# A minibinder at an arginine-rich site on a transcriptional repressor

An arginine on a loop, flanked by further arginines on nearby helices, gives this site its positively charged character. The target is a transcriptional repressor from *Calditerrivibrio nitroreducens*, or possibly one domain of it, and the binder is a helical protein of 87 residues. All structures and binding effects described here are computed, not measured.

Target sequence: MSEGNAEEILKRFNIRPNRNRIKVLNAIIGRDHTVSAVELISDLKDIDKTTIYRTLDLFEKKMIIMKDVDLDGVGHYCIRSKPNDPHTHFYCRECHKTMCKEIDKSIELNIVDEMVDSIEIKIVGVCKDCLQKKRS

Starting binder: GMTVEEATEIAEKLIKEYASIKDLESKKGKKIRRKILLVFHKLEDKELDKVMLKLAKKIEKKKILRRVYKLWGGNPDSPVYQAIKNN

Predicted complex (target, then binder):
Amino acid sequence: MSEGNAEEILKRFNIRPNRNRIKVLNAIIGRDHTVSAVELISDLKDIDKTTIYRTLDLFEKKMIIMKDVDLDGVGHYCIRSKPNDPHTHFYCRECHKTMCKEIDKSIELNIVDEMVDSIEIKIVGVCKDCLQKKRS
Amino acid sequence: GMTVEEATEIAEKLIKEYASIKDLESKKGKKIRRKILLVFHKLEDKELDKVMLKLAKKIEKKKILRRVYKLWGGNPDSPVYQAIKNN
Repeated sequence: MSEGNAEEILKRFNIRPNRNRIKVLNAIIGRDHTVSAVELISDLKDIDKTTIYRTLDLFEKKMIIMKDVDLDGVGHYCIRSKPNDPHTHFYCRECHKTMCKEIDKSIELNIVDEMVDSIEIKIVGVCKDCLQKKRS
Repeated sequence: GMTVEEATEIAEKLIKEYASIKDLESKKGKKIRRKILLVFHKLEDKELDKVMLKLAKKIEKKKILRRVYKLWGGNPDSPVYQAIKNN
């Protein structure tokens, strides 16, 4: 159950579960693509937009989600699988959705004498759904 | 930041104003409600717990106080909600 999973996730990240936090997190993890604050406000009409923005700020601070800025400068959110893990986004140039992807391969970095705080990987292409639509 | 004492004073004023609104879903009612939520969201959860308990002693219309706490996301099973209900 998505709602029960959200409550367990919140507790694991030391966030006190409440009704609004569970709803916002479920709305993020229930999608096959990243989500903007505007989309969340539109989908969660029973939650005040101030609450949605502050919940997103809390989730980002607690590292349960990541914010990524798309090519149009619009912020999008997705669930973080692990702290400090490489974060991979796939942008579809046909439907303009961004999806969180796990990388099957290790990434080797030849970085010497620097501290690495994060790695972000952006992939641009045509998603599976859009490729299927081109085939009738 | 906003102290527990400052937040309590601001929230008390806003909640009393909200309680006086004829239609809580009016434009004016929604605006006041949003201000209350903004105050609540500036606080850590434990600080809000303290503010809610102080407000329970100051606000006569407990239903309005419970309403704004629930709108913030407060759980009816929580010790804070029960303290408001029983006070």

The loop arginine is target R16, which faces binder helix 3. Helix 2 lies along target D48, T50, T51 and R54, while the end of helix 4 meets target R19 and N20. Each variant is made from, and compared with, the working design, meaning the best so far. All changes are in the binder.

## 1. D49E and L71A

Binder D49 forms a salt bridge with target R16, and the L71 backbone hydrogen-bonds to target N20. Changing both is predicted to be very damaging, and no reliable binding arrangement emerges. The longer acid may misplace its charge, or alanine may give helix 4 too little support.

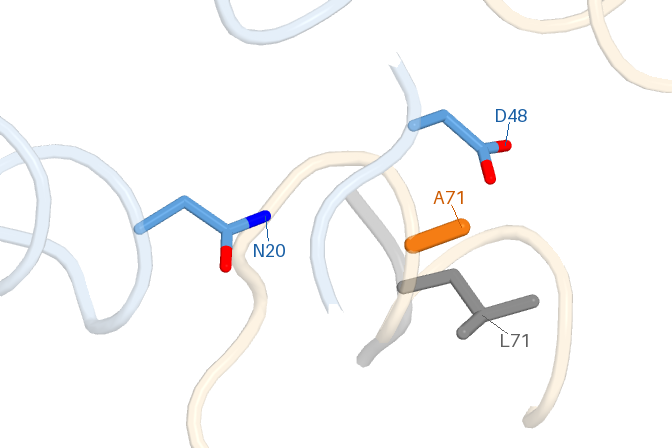
L71A near target N20 and D48, with the old side chain gray, the new one orange and target residues blue. These views use one predicted model apiece and draw its polar contacts as dashes; some don't hold up in repeat predictions, and the text doesn't count them.

## 2. H41D and W72Y

Binder H41 hydrogen-bonds to target T51 and rests against T51 and R54; the W72 backbone bonds to target N20. Predicted binding is far weaker. With the binder's placement uncertain, the contacts cannot show which change is responsible.

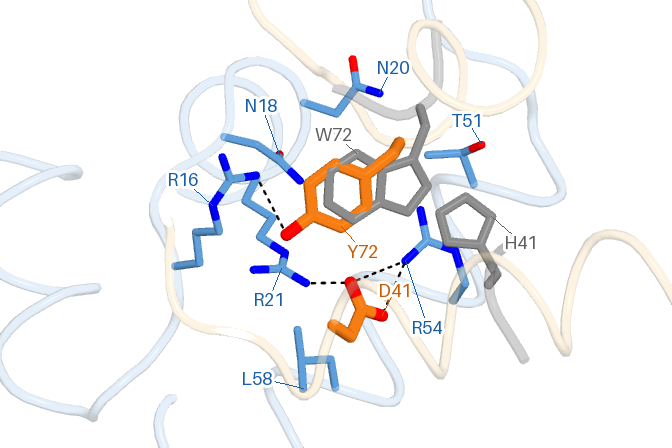
W72Y and H41D, with target N20, T51 and R54.

## 3. L37M and G73H

Binder L37 lies against target D48, and G73 shares a backbone hydrogen bond with target R19. The result is a large predicted loss, without a well-defined complex. Histidine might crowd the close approach of the backbones, although methionine could also contribute.

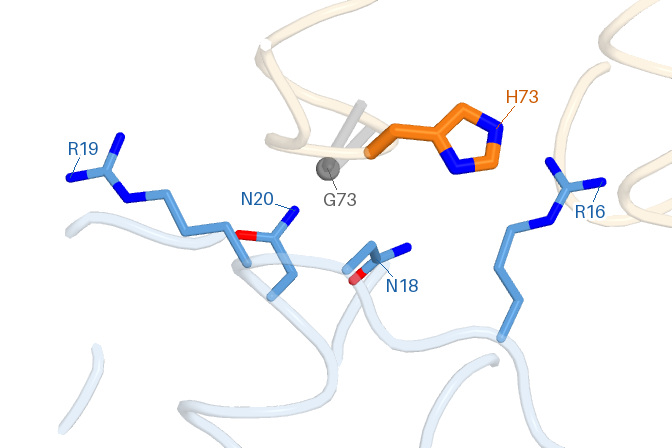
G73H overlaid on the earlier pose, beside target N18, R19 and N20.

## 4. H41D and D45Y

Binder H41 touches target T51 and R54, while D45 forms salt bridges with target R16 and R21. These changes are expected to hurt badly, and the binder has no convincing position. Tyrosine cannot supply the charge that pairs with the arginines, a likely part of the cost.

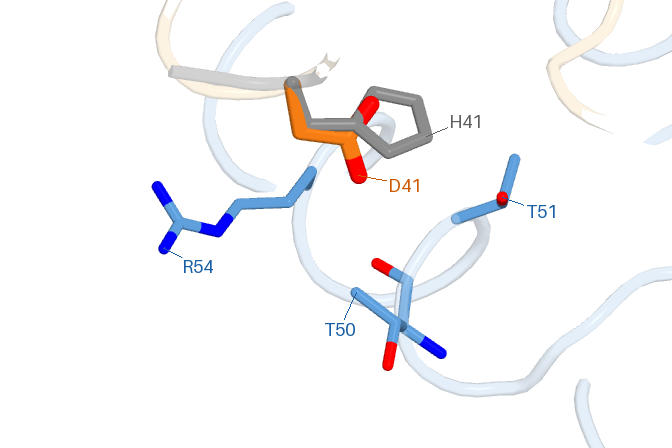
H41D superimposed on the earlier pose, near target T50, T51 and R54.

## 5. R34E and D45E

Binder R34 pairs with target D48, and binder D45 with target R16 and R21. The variant is far inferior by the score, and its docking is unresolved. Glutamate at 34 may repel D48, while the longer acid at 45 may fit poorly.

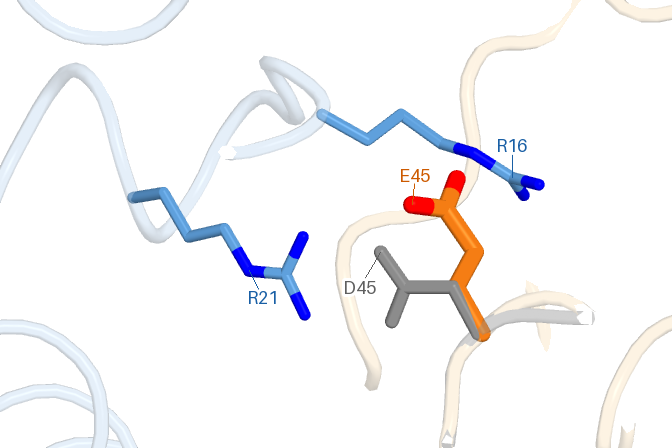
D45E placed on the earlier pose, with target R16 and R21.

## 6. R34N and G73V

Binder R34 makes a salt bridge with target D48, and G73 bonds to the backbone of target R19. This pair is predicted to be advantageous and enters the working design.

N34 hydrogen-bonds to target T50. V73 rests on target N18 and bonds, backbone to backbone, with R19 and N20. Binder R33 takes over the bridge to D48, L37 gains contact with T50, and the L71 backbone bonds to target T51. Meanwhile, binder L38 leaves T50 and H41 leaves T51. The added packing and backbone bonding plausibly outweigh these losses, but neither change can be credited alone.

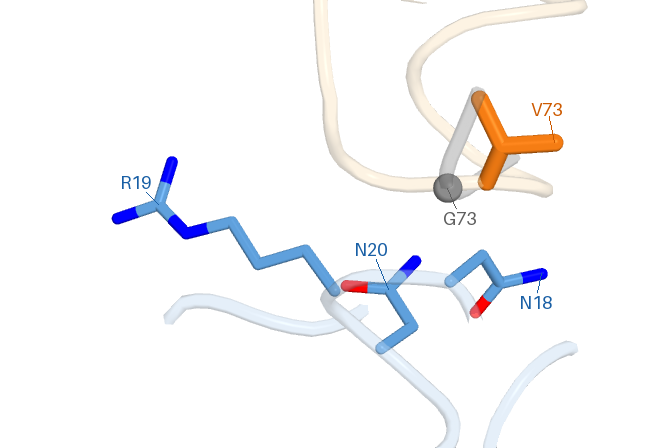
G73V beside target N18, R19 and N20.

## 7. D45E, D49L and G74T

Binder D45 now lies against target R16 and pairs with R21. Binder D49 bridges to R16, and G74 grazes target R19 and N20. A large predicted loss follows, leaving no dependable model of the complex. Leucine removes a countercharge for R16, and threonine may strain the loop at 74.

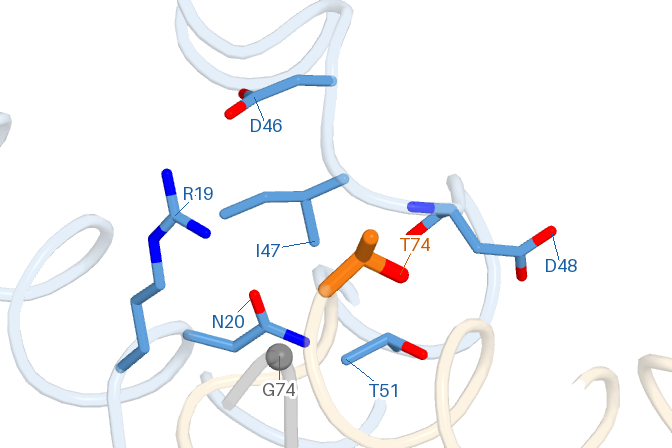
G74T overlaid on the earlier pose, near target R19, N20 and D48.

## 8. L37I, H41Y and D49E

Binder L37 contacts target T50, H41 contacts target R54, and D49 pairs with target R16. Predicted binding is much weaker, and the orientation is uncertain. Since charge is essentially conserved, altered shape or reach is a possible cause.

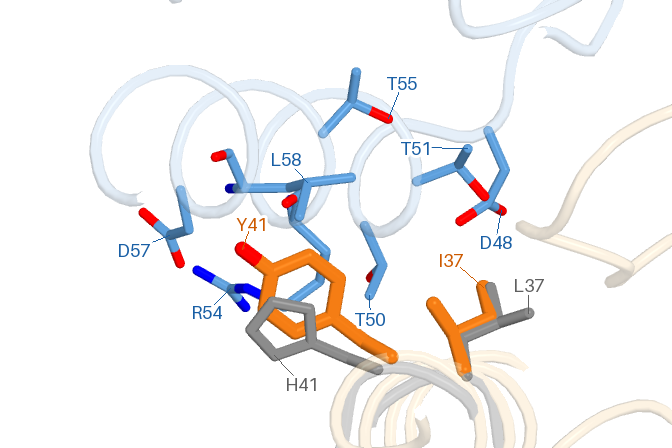
H41Y and L37I set on the earlier pose, with target D48, T50 and R54.

## 9. D45N and V73A

Binder D45 engages target R16 and R21, while V73 meets target N18, R19 and N20. The combination is predicted to be severely damaging and yields no clear interface. Asparagine gives up the charge and alanine offers less packing surface; either could matter.

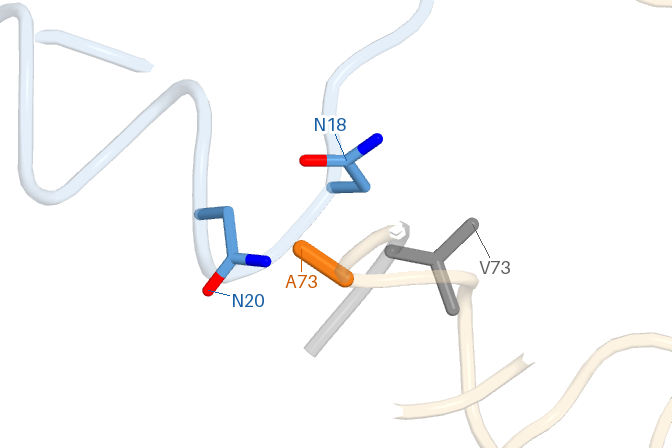
V73A superimposed on the earlier pose, beside target N18 and N20.

## 10. H41R and K70Y

Binder H41 leans on target R54, and K70 only brushes target N20. By the score, this variant is far inferior. R41 touches target R54 and D57, Y70 skims target R19 and N20, and binder W72 loses its packing against target T51. That loss, or a positive charge beside R54, may explain the result.

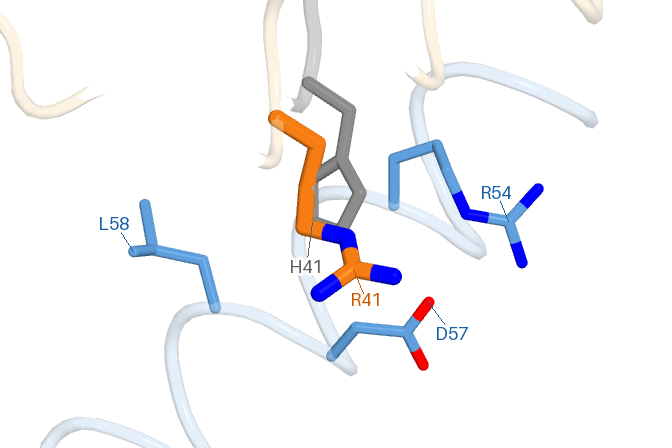
H41R with target R54, D57 and L58.

## 11. D45S and D49L

Binder D45 and D49 form salt bridges with target R21 and R16, respectively. Replacing both is expected to hurt greatly. No credible docking remains, probably because neither replacement complements an arginine's charge.

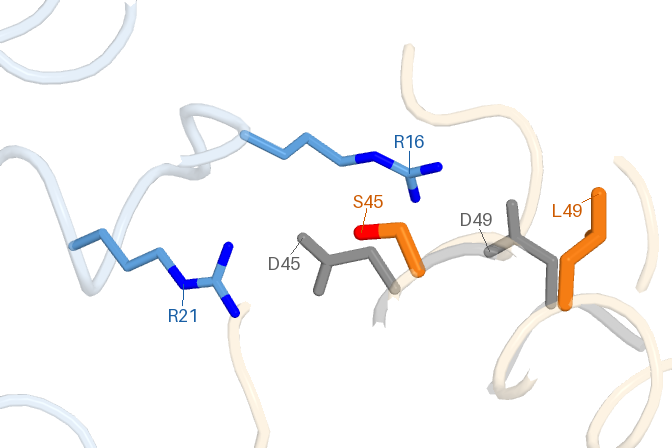
D45S and D49L overlaid on the earlier pose, facing target R16 and R21.

## 12. L38F and H41S

Binder L38 and H41, a helical turn apart, both lie against target R54. The changes bring a predicted gain and are carried forward. S41 keeps contact with R54, whereas F38 hardly reaches it. A small neutral residue at 41 may leave the arginine more room, but the contacts offer no clear explanation.

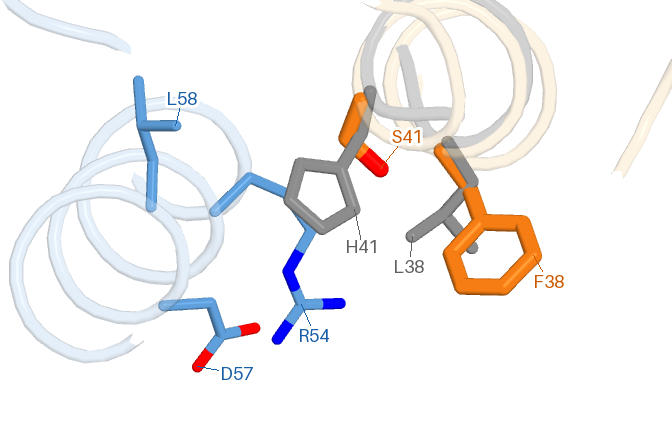
H41S and L38F near target R54, D57 and L58.

## 13. F38N and S78E

Binder F38 grazes target R54, and loop residue S78 has no lasting target contact. Predicted binding is far weaker. The binder docks differently, with E78 against target R16 and N38 lacking a steady partner. The new acid may favor a competing arrangement in this sequence.

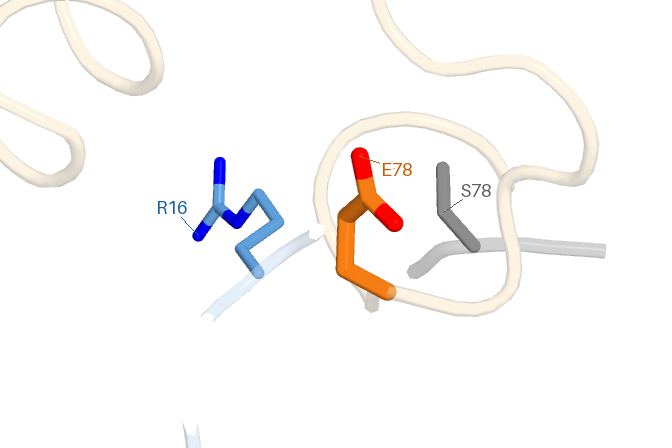
S78E near target R16, with the old binder laid onto the new pose.

## 14. D45G and D49S

Binder D45 contacts target R16 and R21, and D49 also pairs with R16. The predicted loss is large, with no settled position on the target. Removing both negative charges is again the likely reason, and glycine may also loosen helix 3.

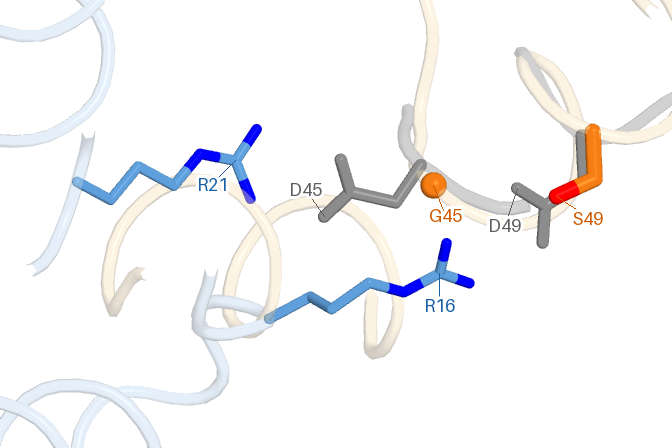
D45G and D49S placed on the earlier pose, with target R16 and R21.

## 15. R33K, F38N and S78E

Binder R33 bridges to target D48, F38 brushes target R54, and S78 has no regular partner. The variant is superior by the score and becomes the working design.

K33 keeps the salt bridge and also packs against D48. N38 hydrogen-bonds to R54, and E78 lightly touches target P17 and N18. Only R33K separates this sequence from variant 13, so lysine makes the difference in this background. Its fit against D48 may hold helix 2 where N38 can reach R54.

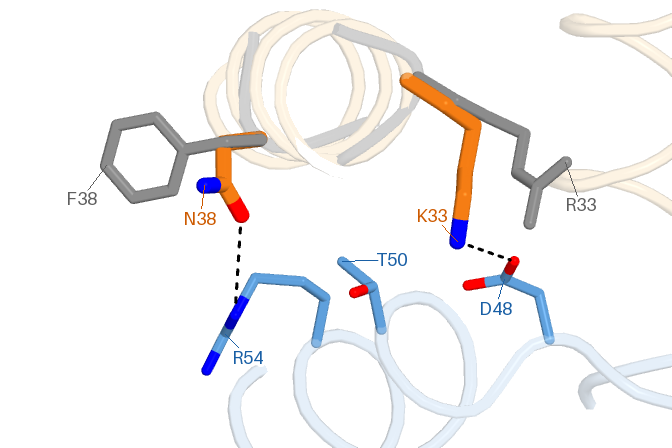
R33K and F38N with target D48, T50 and R54.

## 16. D45E, G74D and N75D

Binder D45 engages target R16 and R21. In the binder loop, G74 skims target R19 and N20, and N75 rests on R19. These changes are predicted to be highly damaging, and the complex is poorly defined. Extra negative charge seems insufficient even at this basic site, perhaps because reach and loop shape also matter.

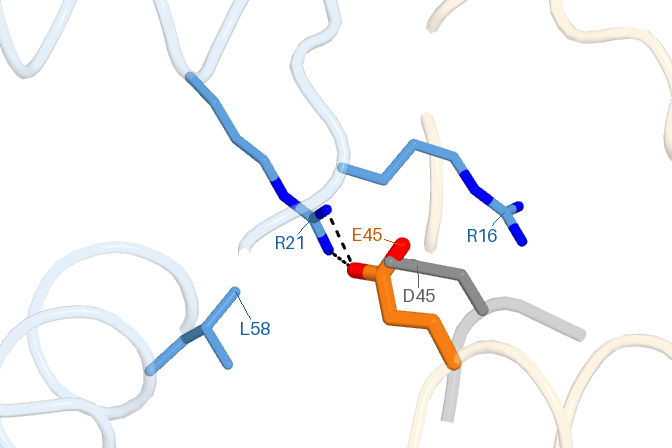
D45E near target R16, R21 and L58.

## 17. K33Q and D45G

Binder K33 pairs with target D48, while D45 pairs with target R21 and touches R16. The variant is far inferior by the score, with no trustworthy placement. Losing charged partners on both helices is a plausible cause.

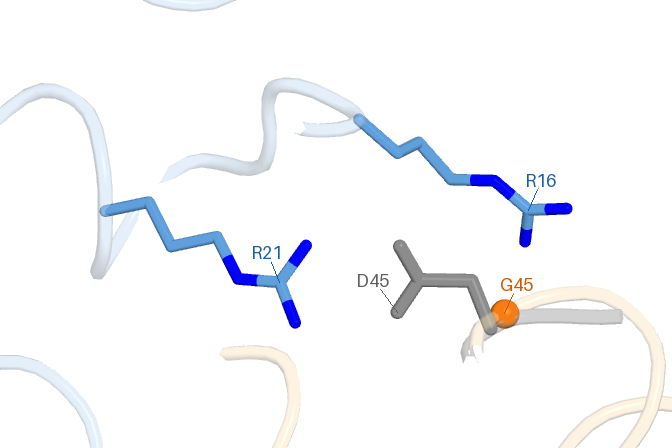
D45G superimposed on the earlier pose, beside target R16 and R21.

## What this target wants from a binder

The best design is variant 15, carrying R33K, R34N, L38N, H41S, G73V and S78E relative to the start. Its predicted binding is far stronger than the starting binder's, and its interface is modelled with confidence.

Final binder: GMTVEEATEIAEKLIKEYASIKDLESKKGKKIKNKILNVFSKLEDKELDKVMLKLAKKIEKKKILRRVYKLWVGNPDEPVYQAIKNN

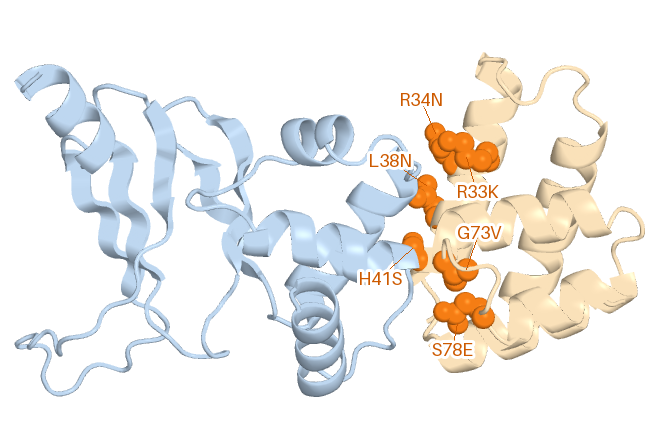
The final complex, with the target pale blue, the binder pale orange and side chains that differ from the start as orange spheres.

The predictions favor aspartates at binder positions 45 and 49, facing target R21 and R16. Every variant altering either fares much worse, even with glutamate, although none tests such a change alone.

On helix 2, they favor lysine at 33 for target D48, asparagine at 34 for target T50, and leucine at 37 against both. Target R54 is best served by neutral polar partners: serine at 41 and, provided K33 is present, asparagine at 38.

Binder L71, W72 and V73 supply backbone hydrogen bonds to target R19, N20 and T51. The favored valine also packs against target N18, the tryptophan against target T51 and R54, and nearby N75 against target R19.

The predictions discourage neutralizing or lengthening the aspartates, placing aspartate, arginine or tyrosine at 41, and replacing G74. These cautions all rest on combined changes, and the same change can fare very differently depending on what accompanies it.